The target was a protein N-acetyltransferase of the RimJ/RimL family, whose members transfer acetyl groups from acetyl-CoA to amino groups. The site lay where its N-terminal loop and strand run beside a helix carrying both charged and hydrophobic side chains.

Target sequence: MSELSPNTTITTKRLRLEPFAPDHATALNAINNEPEVMEFLSSGDPQSLDETRAGIARVQERWARLGYGWWSIFLRKTDTIIGAACVQNVSLIEGAELEIGWRLATAATGKGYATEAGLAAARYAFDVVGVDHVIAVADQRNINSHRVMKRIGMQFRSIERHYDEDCTTYVLHKADLTRS

Starting nanobody (VHH): DVQLVESGGGLVQPGGSLRLSCAASGFTVNDYHMGWFRQAPGKEREFIGAIRRYTDLEYYAISERGRFTISRDNSKNTLYLQMNSLRPEDTAVYYCAASNAPRIRPLLLGRADYWGQGTLVTVSS

All structures and outcomes here were computed, and nothing about binding was measured. Residues are numbered sequentially along each chain, not by an antibody scheme, and every edit was to the binder.

In the starting model, CDR2 and the adjoining framework paired with the target strand from T8 to T11. CDR3 reached target D127 and V128 on the helix, and E3 in the N-terminal loop.

The first design carried Y59F, at a CDR2 tyrosine that rested against target T8 and I10. It was computed to be strongly unfavorable, and the nanobody could no longer be placed with confidence. Only a hydroxyl had been removed, which suggested that this group mattered, although the starting contacts did not show why.

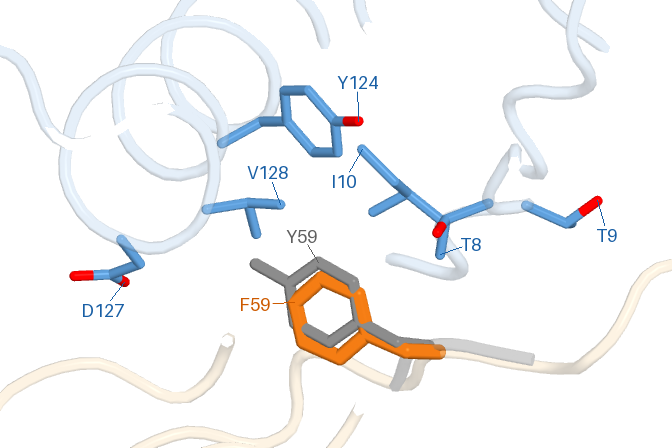
Y59F overlaid on the starting pose, with the old side chain gray, the new one orange, and target residues including T8, I10 and Y124 blue. These views use one predicted model apiece and draw its polar contacts as dashes; a bond that most other predictions lack is treated as absent in the text.

R52K/Y59L/R111Q changed the same tyrosine and two arginines. R52 in CDR2 formed a salt bridge with target D127 and hydrogen-bonded to the S180 backbone, while R111 in CDR3 paired with target E3. The design came out far behind the start in the prediction, with no reliable binding arrangement. Losing Y59 may have been enough, but the edits could not be separated.

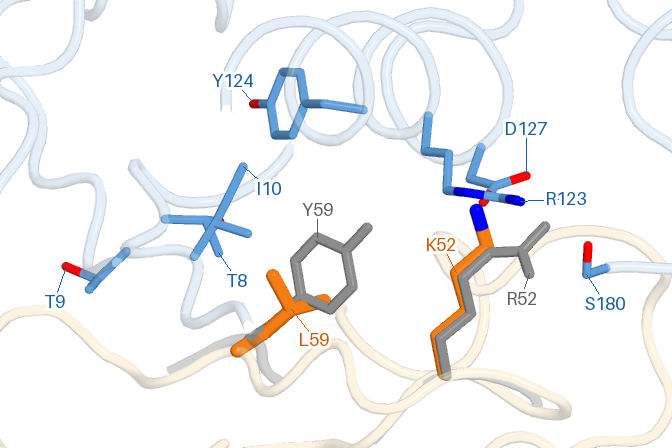
Y59L and R52K overlaid on the starting pose, near target T8, I10, R123 and D127.

Y54L/R103T/R111K altered the partner of target E3 again, along with Y54 in CDR2, which lay against target R179 and S180. R103 in CDR3 hydrogen-bonded to the backbone of target F126 and G130 and bridged to D132, close to positive K174. The combination was predicted to be harmless but no better, so it was not kept. K111 retained the salt bridge, L54 made no lasting contact, and T103 touched target D127 and bonded to its backbone. Framework R65 lost its salt bridge to target E18. The lost contacts were apparently dispensable or compensated.

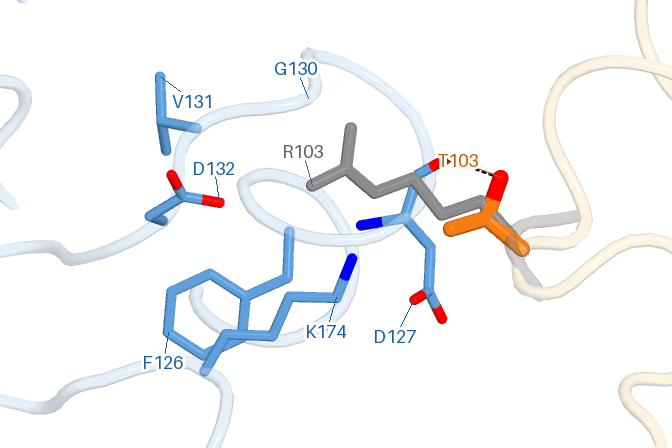
R103T with target F126, D127, G130, D132 and K174.

Y59M/R105L/R111N joined edits at Y59 and R111 to one at R105, a CDR3 residue that hydrogen-bonded to target E3, S5 and D127 and leaned on V128. This was predicted to be very harmful. No dependable pose emerged, perhaps because the holds on the target's strand and loop were disturbed together.

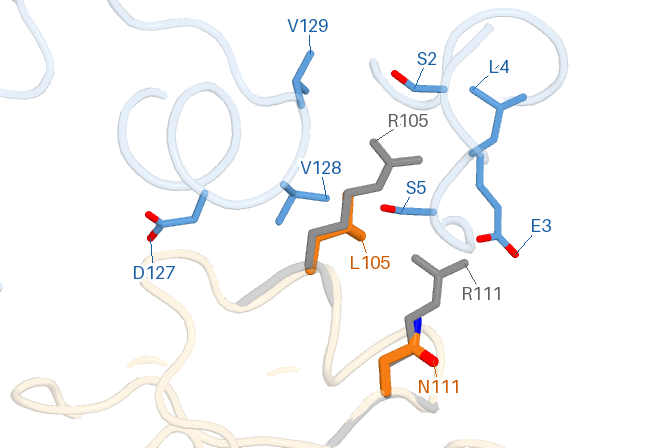
R105L and R111N overlaid on the starting pose, beside target E3, S5, D127 and V128.

Y59S/R103M/I104Y shrank the residue lying on target T8 and I10, removed the charge facing D132, and enlarged CDR3's I104, which only grazed target D127 and V128. The result was computed to be strongly unfavorable. The complex was too uncertain to interpret, though the missing tyrosine was again a suspect.

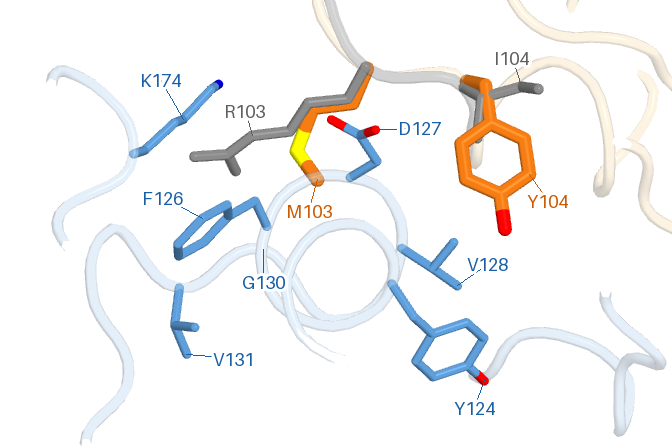
R103M and I104Y overlaid on the starting pose, near target F126, D127 and V128.

R52E reversed the charge of a side chain that paired with target D127 but also sat near positive R123. It came out behind the start in the prediction, without a trustworthy pose. Between opposite charges, glutamate probably just traded repulsion from R123 for repulsion from D127.

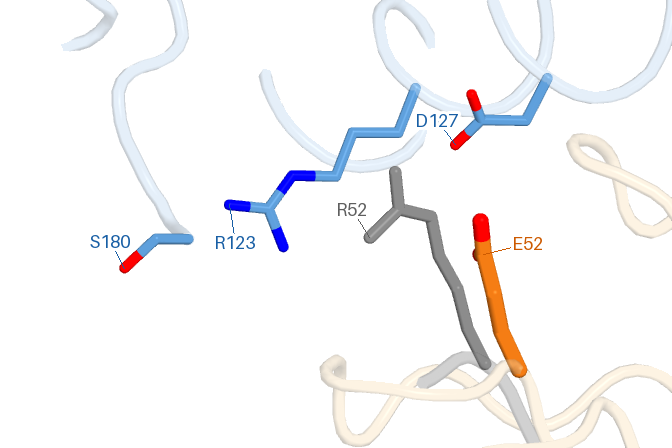
R52E with target R123, D127 and S180.

R52Y/E58S/R105W put aromatic rings in place of two arginines that contacted target D127. It also shortened E58 in CDR2, which touched target T11 and shared a backbone hydrogen bond with it. The design was predicted to be very harmful, and its placement was unresolved. The rings may have crowded the helix, but no single edit could be blamed.

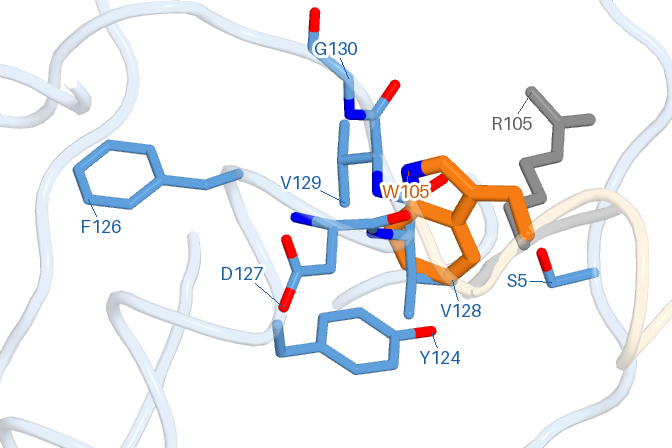
R105W overlaid on the starting pose, near target S5, D127 and V128.

L108Y replaced a CDR3 leucine that nestled against target V128. It fell far behind in the prediction and gave no convincing complex. This hydrophobic contact likely had too little room for a longer ring with a polar tip.

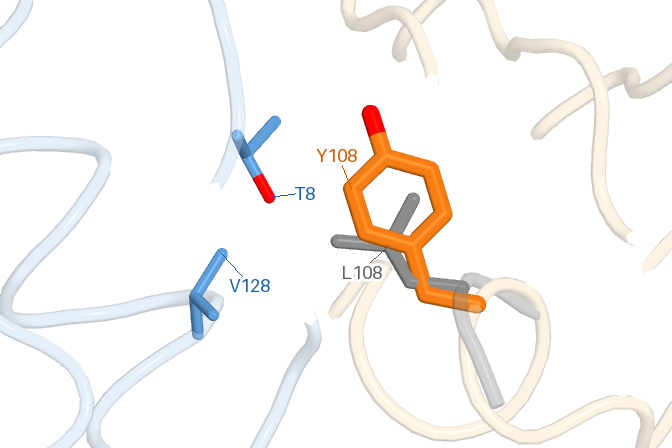
L108Y overlaid on the starting pose, beside target T8 and V128.

R103G removed the whole side chain that reached target F126, G130 and D132. It was computed to be neutral, and the start remained the best design so far. Glycine only brushed target D127. Elsewhere, binder L57 shifted from target T12 to I10, Y59 gained target V128, and R65 let go of target E18. The arginine's polar bonds seemed to add little overall, possibly offset by nearby K174 and the cost of shedding water.

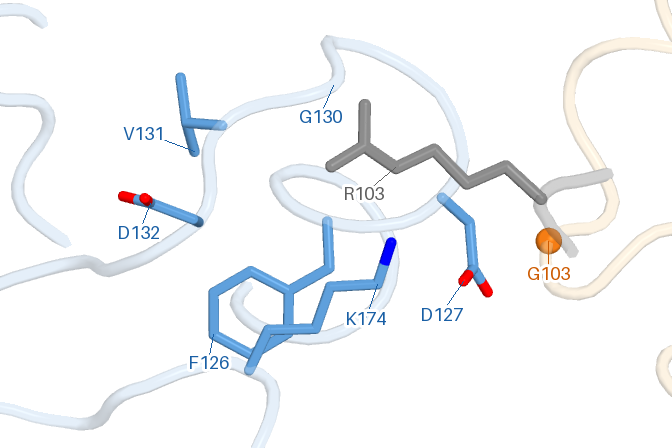
R103G with target D127, G130, D132 and K174.

R52K/Y54R/R103K kept the positive charges facing target D127 and D132 and added another where tyrosine had touched target R179 and S180. It was predicted to be very harmful, leaving no credible pose. Extra positive charge near R179, or lysine's different hydrogen-bonding geometry, could have contributed.

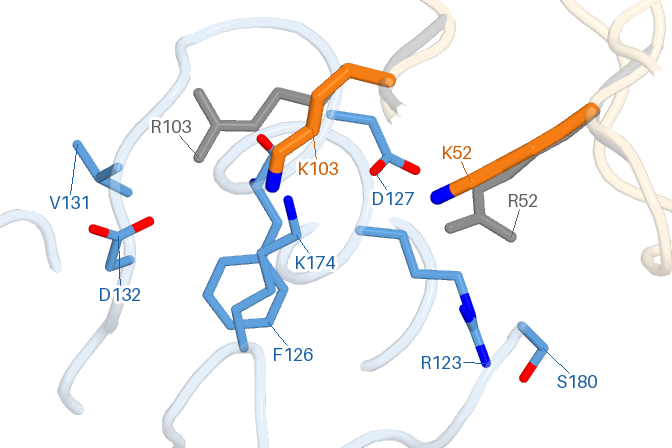
R103K and R52K overlaid on the starting pose, near target R123, D127, D132 and K174.

R52L/L57I/E58A edited CDR2, where R52 bridged to target D127, L57 touched T12 and R123, and E58 lay along T11. It came out far ahead in the prediction and became the best design so far. L52 fitted against both R123 and D127 of the target, I57 stayed on R123, and A58 kept the backbone bond to T11. Binder Y59 now also reached target Y124 and V128, and Y60 settled against T11. Plausibly, leucine covered the charged pair without repelling either member, and the trimmed segment sat closer. The gain belonged to the three edits together.

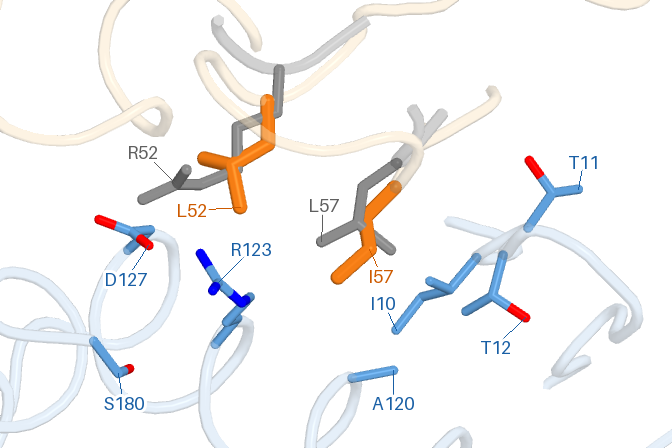
L57I and R52L with target T12, R123 and D127.

On that new background, R103I replaced the arginine lying between target D132 and K174. It was computed to be favorable and was carried forward. I103 rested on target D127, giving up the arginine's polar bonds, and binder R105 lost its bond to the target E3 backbone. Since glycine and threonine had brought no gain in earlier designs, isoleucine's nonpolar bulk probably mattered beyond the removal of charge, though the backgrounds differed.

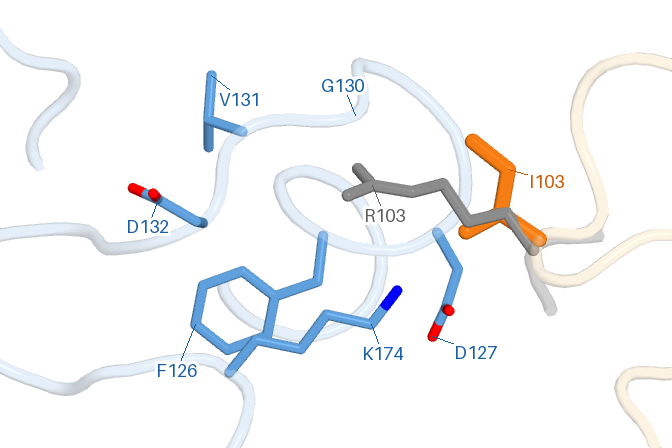
R103I with target F126, D127, D132 and K174.

L52R/Y54N/A58T restored arginine where leucine covered target R123 and D127. It also changed Y54, by then without a stable contact, and A58, which was backbone-bonded to target T11. It came out far behind the best design so far in the prediction. R52 regained its salt bridge along with its closeness to positive R123, N54 stayed unengaged, and T58 kept the backbone bond. Binder I57 slid from target R123 to T12, and Y60 came off T11. The salt bridge apparently could not make up for charge repulsion and looser packing.

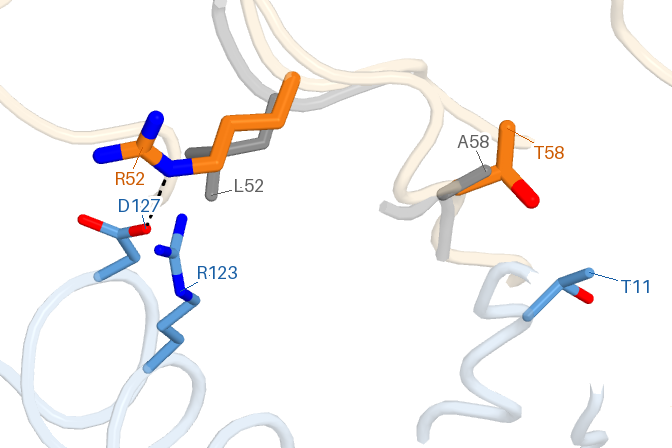
L52R and A58T with target T11, R123 and D127.

L52Y/I57Y/A58P enlarged the two aliphatic residues on target R123 and put proline opposite T11. It was computed to be strongly unfavorable. Y57 still touched R123, but Y52 held only target D127. P58 lost the bond to T11, as expected of a residue with no backbone NH, and binder R105 lost its backbone bond to D127. New hydrogen bonds from binder Y59 to target D127 and from Y60 to T9 seemingly did not compensate.

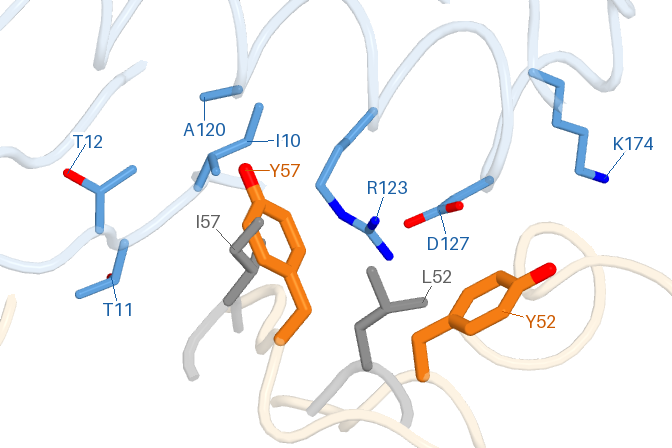
I57Y and L52Y with target T11, R123 and D127.

R111H exchanged the arginine paired with target E3 for a shorter, mostly uncharged residue. It was predicted to be harmless, with no gain, and was not kept. Histidine scarcely reached E3, suggesting that this salt bridge contributed little.

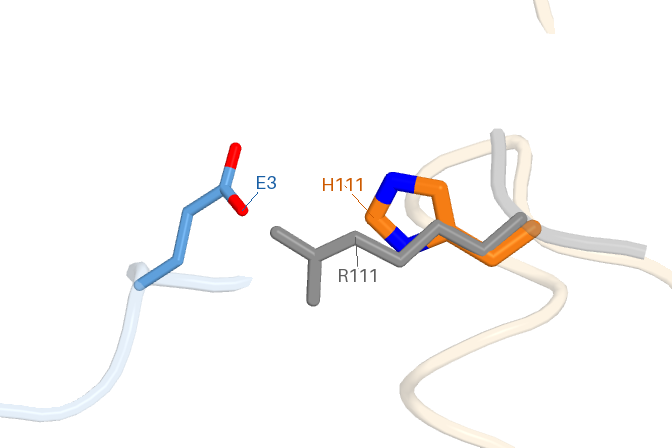
R111H with target E3.

The best design overall carried R52L/L57I/E58A/R103I. It came out far ahead of the start in the prediction, with a confidently modelled interface.

Final sequence: DVQLVESGGGLVQPGGSLRLSCAASGFTVNDYHMGWFRQAPGKEREFIGAILRYTDIAYYAISERGRFTISRDNSKNTLYLQMNSLRPEDTAVYYCAASNAPIIRPLLLGRADYWGQGTLVTVSS

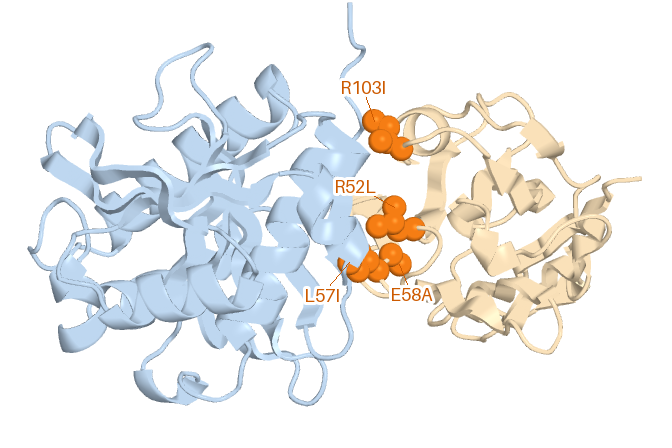
The final complex, with the target pale blue, the binder pale orange, and side chains differing from the start as orange spheres.

Against this target, the predictions favored a binder that paired its backbone with the N-terminal strand, through positions 58 and 60 opposite target T11 and T9. Alanine suited position 58, whereas proline broke its bond. Binder Y59 spanned strand and helix, touching target T8, I10, Y124 and V128, and every design that replaced it fared much worse, even with phenylalanine.

Over target R123 and D127, the predictions favored medium-sized aliphatic side chains despite the charged surface: leucine at 52 and isoleucine at 57, selected as a set with A58, and isoleucine at 103. Binder I104 and R105 held D127 through backbone bonds, while R105 and L108 covered target V128 and the N-terminal loop. Both looked worth keeping, although R105 was never edited alone. Positions 54 and 111 appeared more tolerant.

The choices to avoid were a charge at 52, tyrosine at 108 and, on the weaker evidence of combined edits, aromatic rings at 52, 57, 104 or 105. At this site, close packing and intact backbone pairing seemed to count for more in predicted binding than salt bridges did.